A tryptophan on a strand is the landmark of this site on the recombination protein NinB. Around it lie an isoleucine, a pair of helices carrying nonpolar side chains, and several acidic residues. The binder is a helical miniprotein of 69 residues.

Target sequence: MEKQVFNLVSPLVRRNAAHAIANVPDGYRCELRPRTRTLDQNSLLWSCLNDLARQVEWPINGKQERLSPHDWKDIMTASLWQENRVAMGVRGGFVMLGRRTSTMSVRAMTELVDFIHAFGDDHGVQWSPTSLGRDL

Starting binder: DDRRLRRLFRLLRRRFSPPFASFVMIFLSIMGPRDGRGPTDDMLEEAVRAFQRMARFYRRFRRYRRRRR

The predicted pose of the binder on its target:
């Protein structure tokens, strides 16, 4: 395995991480940082965005249309967090970016999912089991 | 060009707070470009309505979250 990732959430995993460090060949880089998000939260987020994309229509150019999951991610993150951050990042143009989901903390991801759930509930979305966190 | 688009952003900022002006610009980009031309009045009105809908929803969501804390 070229890259190994250990989420230090138990004594067992902590021991396994120590063993891996002791036994990898020279030249490996060891990096310690806080967890940013879990795989389960990422799967949950995109399942919710897919449910929106399949079920919520939005008026575009006078017609009710469906947006992509990536469009919904941009709208949802912009609606939730741009009030506090994006205004300072925009200078001299249209370069406005939603928040990157790949680096979000667990707490930030939870808030985003809650926001998406509330929005979809308002629009009659029927959530898949994964979007409800039932397989987590 | 960029000069017309910068003017549109400045006008939106006069009507909305900077965060919500940014939202309107995102929604306009979703509606698609028009061969490098700026948005039509109809597209702008539609984007503003989308923003107003999301702003109203955000206020309800924030109020709900406060009650749960």

The structures are models and nothing here is measured: every gain or loss in binding is a computed judgment of a predicted interface.

At the start, the binder's second helix lays Phe23, Ile26 and Phe27 against the target's Ile75, Met96, Trp58 and Ile60. Its third helix runs from the target's Trp58 toward Phe115, Phe119 and Asp122. Each trial is compared with the template, meaning the best design up to that point.

The first trial is Tyr58Arg, and predicted affinity rises. The binder's tyrosine, in the third helix, touches the target's Leu80 and Phe115 and hydrogen bonds to Glu83. Arginine keeps the nonpolar contacts, reaches Gln82 and bonds to the backbone of Leu80 instead. A long, flexible hydrogen bond donor probably suits this spot, and a new salt bridge from the binder's Arg62 to the target's Glu111 may help. The edit joins the template.

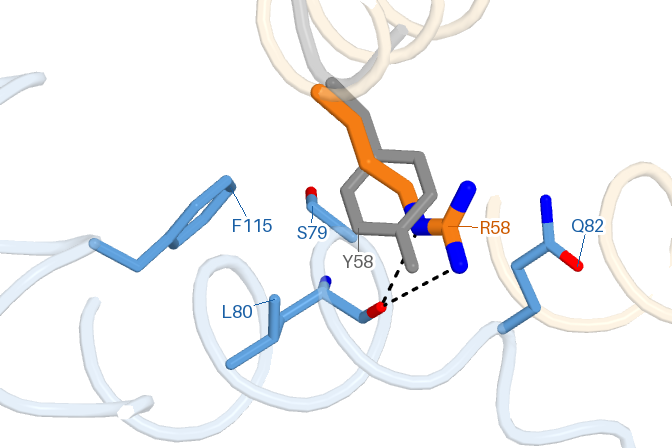
Tyr58Arg with the old binder overlaid on the new pose, showing the old side chain in gray, the new in orange, and target Ser79, Leu80, Gln82 and Phe115 in blue. These views use one predicted model apiece and draw its polar contacts as dashes; the description keeps to bonds found in a majority of the models.

Arg65Lys, further along that helix, leaves predicted affinity about level. Lysine gives up a contact with the target's Glu111 but preserves the salt bridge to Asp114, so either positive side chain seems to serve. The template keeps arginine.

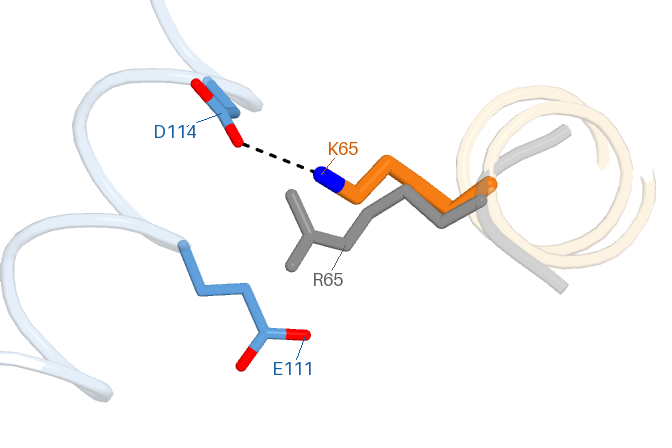
Arg65Lys beside target Glu111 and Asp114.

Ala50Ser is favored by the calculation. This third-helix alanine rests against the target's Trp58, and serine, still small enough to fit, adds a hydrogen bond to it. That bond is a plausible source of the gain, along with new contacts from the binder's Phe23 and Phe27 to the target's Ser79 and Ile75, respectively. Serine is carried forward.

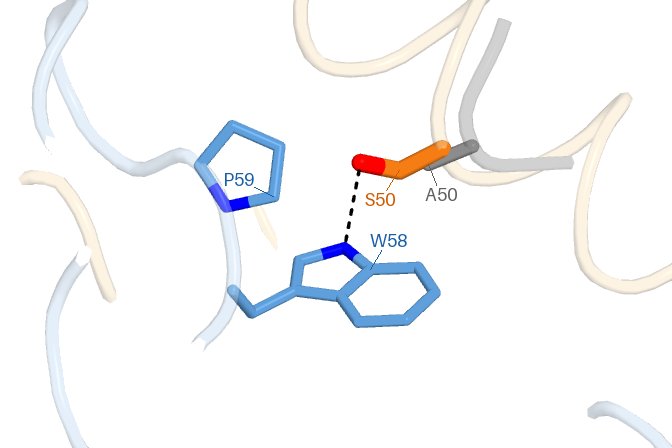
Ala50Ser with target Trp58 and Pro59.

With Phe61Met, predicted affinity falls sharply. The binder's ring lies across the target's Asp114, Phe115 and Ala118, whereas methionine holds only Ala118. The Arg62 salt bridge to the target's Glu111 also disappears. A thin, flexible chain apparently cannot cover this helical surface as a flat ring does, and phenylalanine stays.

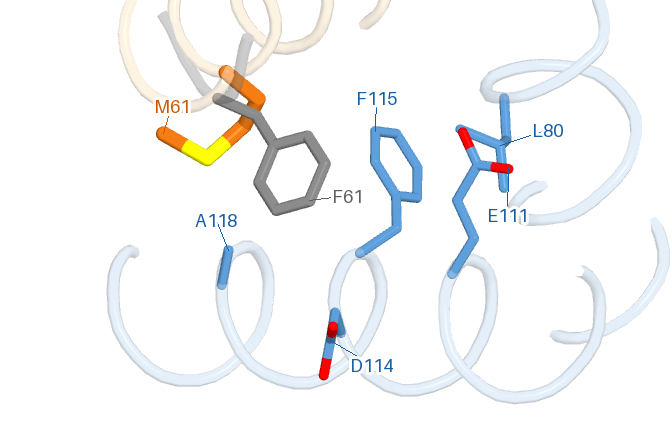
Phe61Met among target Leu80, Glu111, Asp114, Phe115 and Ala118.

Pro18Arg, at the start of the binder's second helix, makes little difference to the calculation. Proline touches the target's Asn84, while arginine only grazes Asn84 and Arg85 and finds no firm partner. It is not adopted.

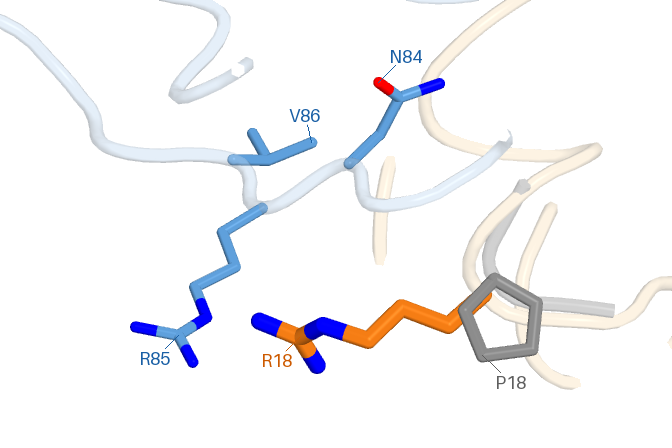
Pro18Arg near target Asn84, Arg85 and Val86.

Phe57Arg is strongly disfavored by the calculation. From the third helix, the binder's phenylalanine meets the target's Phe115, Ala118, Phe119 and Asp122. The variant cannot be placed reliably, so there are no new contacts to interpret. Putting a charge into this mostly nonpolar patch is the likely cost, even with Asp122 nearby. The template is unchanged.

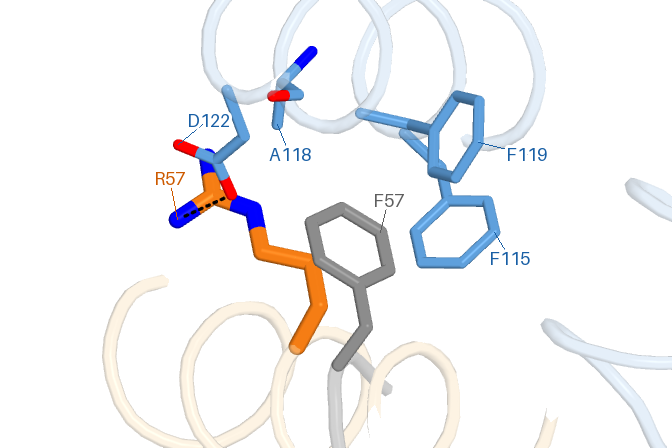
Phe57Arg with target Phe115, Ala118, Phe119 and Asp122.

Next comes Pro18Val, and predicted affinity holds roughly steady. Valine makes no lasting contact with the target, which suggests that proline's touch on Asn84 is worth little in this template. Proline remains.

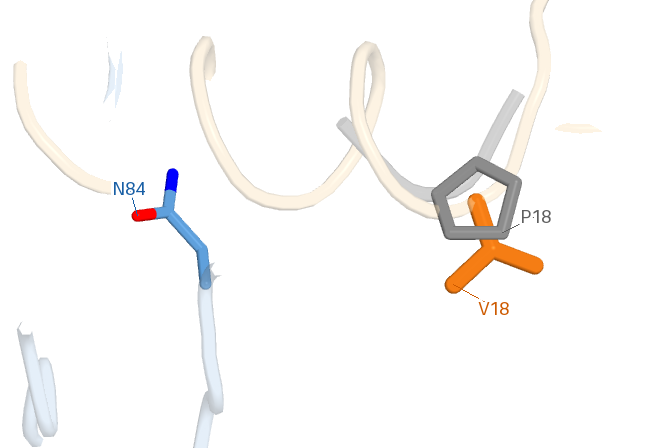
Pro18Val next to target Asn84.

Arg58Ile brings a large fall in predicted affinity. The binder's arginine now hydrogen bonds to the backbones of the target's Ser79 and Leu80. Isoleucine still touches Ser79 and Phe115, but its side chain cannot donate such bonds. The binder moves, and its Ser50 loses the bond to the target's Trp58. Nonpolar bulk alone seems insufficient here, so arginine is retained.

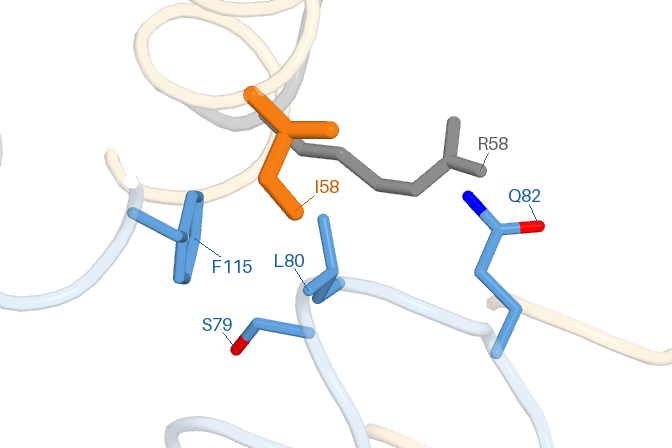
Arg58Ile with target Ser79, Leu80, Gln82 and Phe115.

For Phe57Ile, predicted affinity rises. Isoleucine lets go of the target's Phe115 but keeps Ala118, Phe119 and Asp122. The binder settles into a new position, where its Ser17 hydrogen bonds to the target's Gln82 and its Phe20 meets Ala78 and Ser79, although some other second-helix contacts lapse. Given the arginine result, position 57 appears to need a nonpolar group, and a smaller one may allow better seating. This becomes the template.

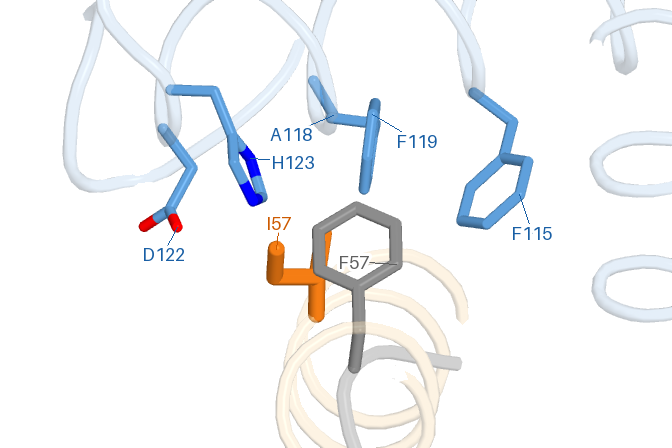
Phe57Ile against target Phe115, Ala118, Phe119, Asp122 and His123.

The calculation heavily disfavors Pro18Ala. In this template proline has no stable contact with the target, while alanine reaches Asn84. However, the binder is displaced, and its Ser17 and Phe20 lose the target's Gln82 and Ala78. The local contacts do not explain the penalty. Proline's rigidity may matter in the new seating, since arginine and valine were tolerated in the previous one. Alanine is dropped.

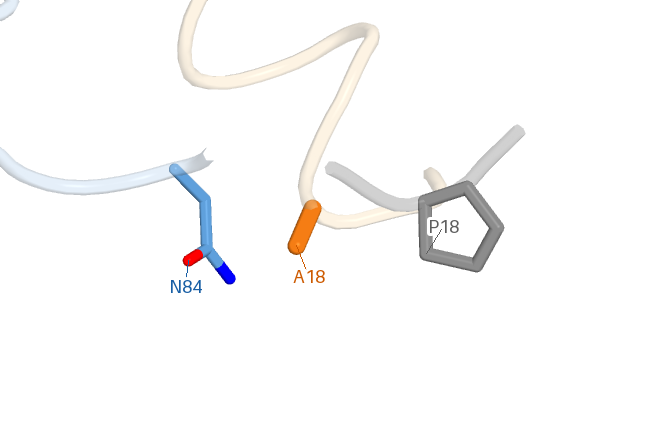
Pro18Ala beside target Asn84.

Ser29Lys has no clear effect on predicted affinity. Neither side chain at this second-helix position engages the target consistently, and the binder's Ile26 slips off the target's Met96 at no evident cost. The template keeps serine.

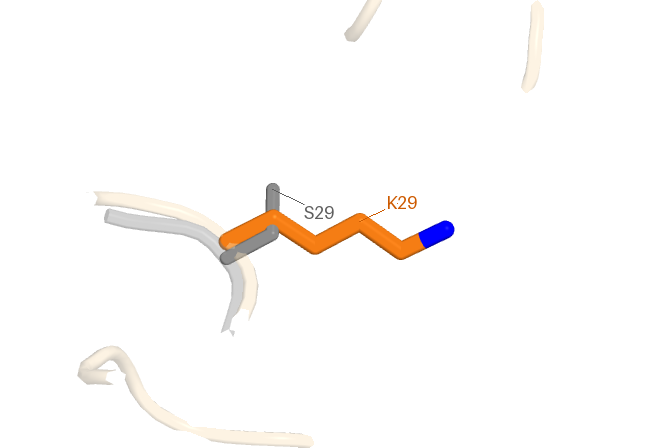
Ser29Lys, with no target residue close enough to be drawn.

Ile30Thr, one residue along, is neither favored nor disfavored. Isoleucine leans on the target's Met96, and the smaller, more polar threonine loses that contact without finding another. The contact thus looks dispensable, but the edit is not kept.

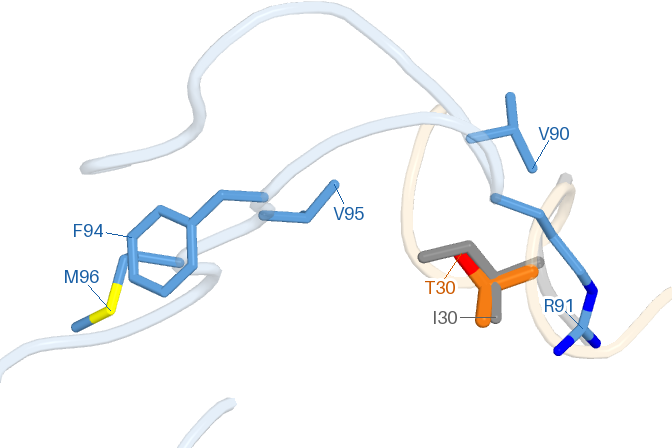
Ile30Thr near target Phe94, Val95 and Met96.

Predicted affinity falls with Phe61Tyr. The binder's phenylalanine now contacts the target's Leu80, Glu111, Asp114 and Phe115. Tyrosine keeps much of this and hydrogen bonds to the Glu111 backbone, but the binder's Met54 loses the target's Met76. The hydroxyl may cost more to accommodate than its bond returns. Phenylalanine, preferred over both methionine and tyrosine, stays.

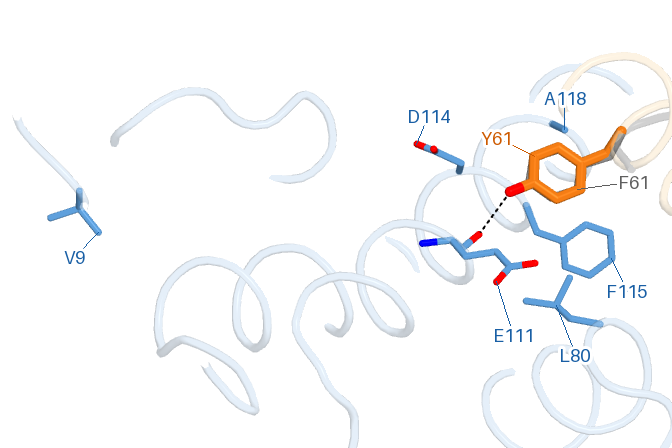
Phe61Tyr with target Leu80, Glu111, Asp114 and Phe115.

Ser22Asn sends predicted affinity steeply down. Serine, in the binder's second helix, sits against the target's Asn84 and hydrogen bonds to it. Asparagine touches Val86 instead, and the binder repositions, giving up the contacts of its Ser17 and Phe20 with the target's Gln82, Ala78 and Ser79. The larger amide probably cannot reproduce serine's close fit, and it is set aside.

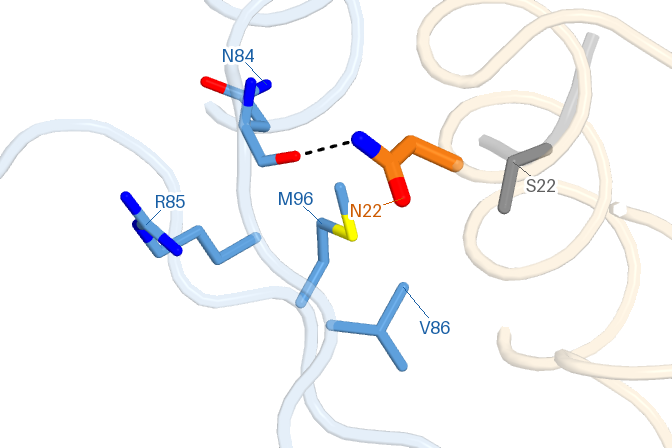
Ser22Asn by target Asn84, Arg85, Val86 and Met96.

After Ile26Val, predicted affinity is essentially the same. This second-helix position trades the target's Met96 for Val86, while the binder's Phe27 picks up the target's Trp58. Either branched nonpolar side chain seems adequate, and isoleucine remains.

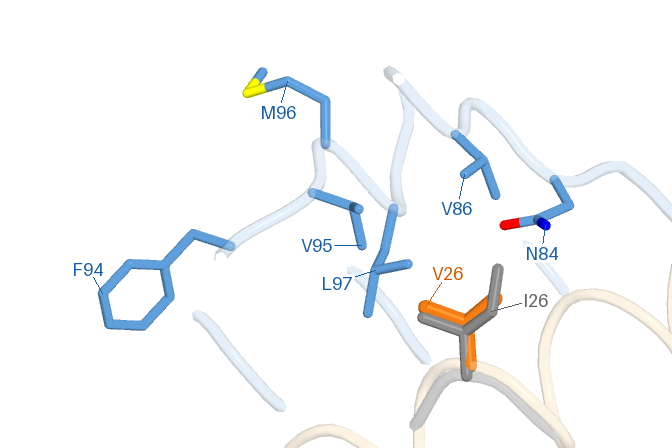
Ile26Val with target Val86, Phe94 and Met96.

Arg68Ile is disfavored by a wide margin. Near the end of the third helix, the binder's arginine lies close to the target's Arg14, and isoleucine removes that pairing of like charges without making a steady contact. Yet the binder shifts, and its Ser17 and Phe20 again lose their partners. The contacts at position 68 do not account for this. Arginine stays.

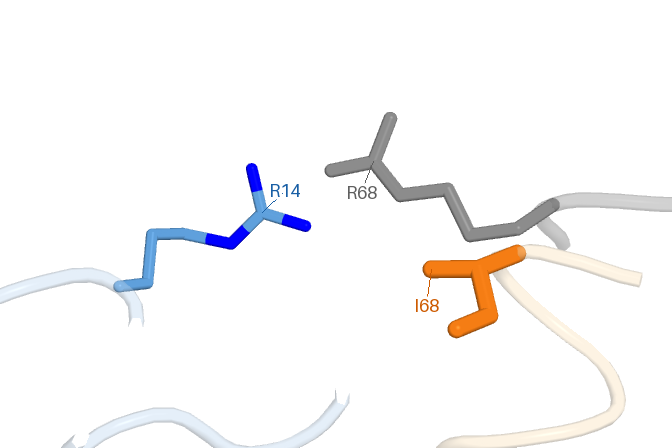
Arg68Ile near target Arg14.

Arg53Met lowers predicted affinity greatly. This third-helix arginine forms a salt bridge with the target's Asp122, bonds to its backbone and rests against His123. Methionine touches the target's Trp58 and His123 but cannot replace the polar interactions. Their loss plausibly explains why the binder moves and its Ser17 and Phe20 let go of the target's Gln82 and Ala78. The edit is not adopted.

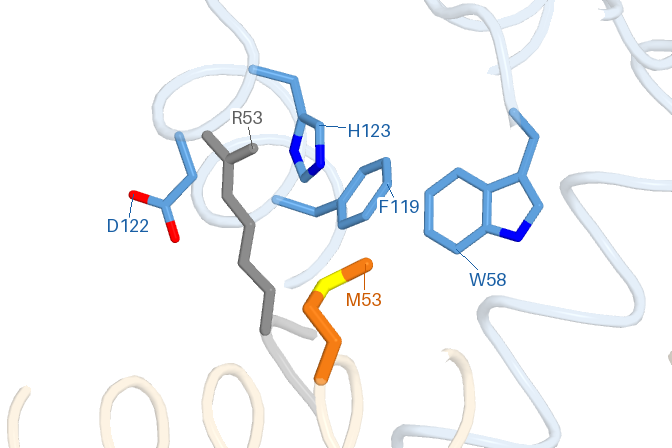
Arg53Met among target Trp58, Phe119, Asp122 and His123.

The best design overall is Ala50Ser/Phe57Ile/Tyr58Arg. Its predicted affinity is far above that of the start, and its interface is modelled with confidence.

Final binder: DDRRLRRLFRLLRRRFSPPFASFVMIFLSIMGPRDGRGPTDDMLEEAVRSFQRMARIRRRFRRYRRRRR

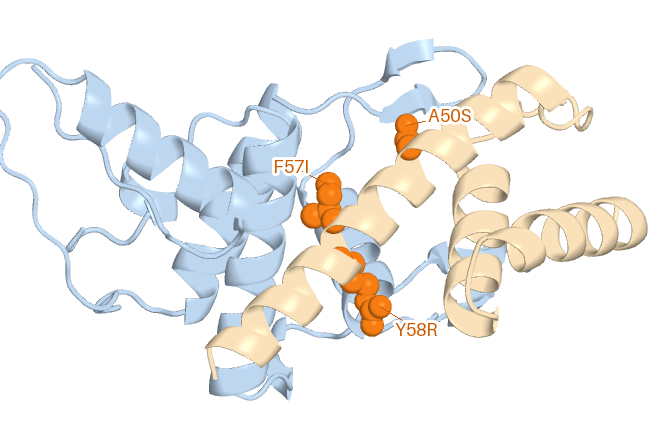
The final complex, with the target in pale blue, the binder in pale orange, and side chains that differ from the start as orange spheres.

For this target, the predictions favor a third helix with nonpolar contacts braced by arginines. Binder position 57 does best with isoleucine against the target's Ala118 and Phe119, and position 61 with phenylalanine against Leu80 and Phe115. Arg53 should pair with the target's Asp122, and Arg58 should reach the backbone of Ser79 and Leu80. Serine is preferred to alanine at 50, beside the target's Trp58, although its hydrogen bond is absent from the final model. Either arginine or lysine at 65 can meet the target's Asp114.

On the second helix, the calculation favors a small serine at 22 for the target's Asn84, and a seating that brings Ser17 and Phe20 to the target's Gln82 and Ala78. The binder's Phe23, Phe27 and third-helix Met54 surround the target's Ile75, but no trial tests them. Binder positions 26, 29 and 30 tolerate the changes tried.

The predictions argue against arginine at 57, methionine or tyrosine at 61, asparagine at 22, and nonpolar replacements for Arg53 or Arg58. They also favor leaving Pro18 and Arg68 alone in the final design, even though neither makes an obviously helpful contact.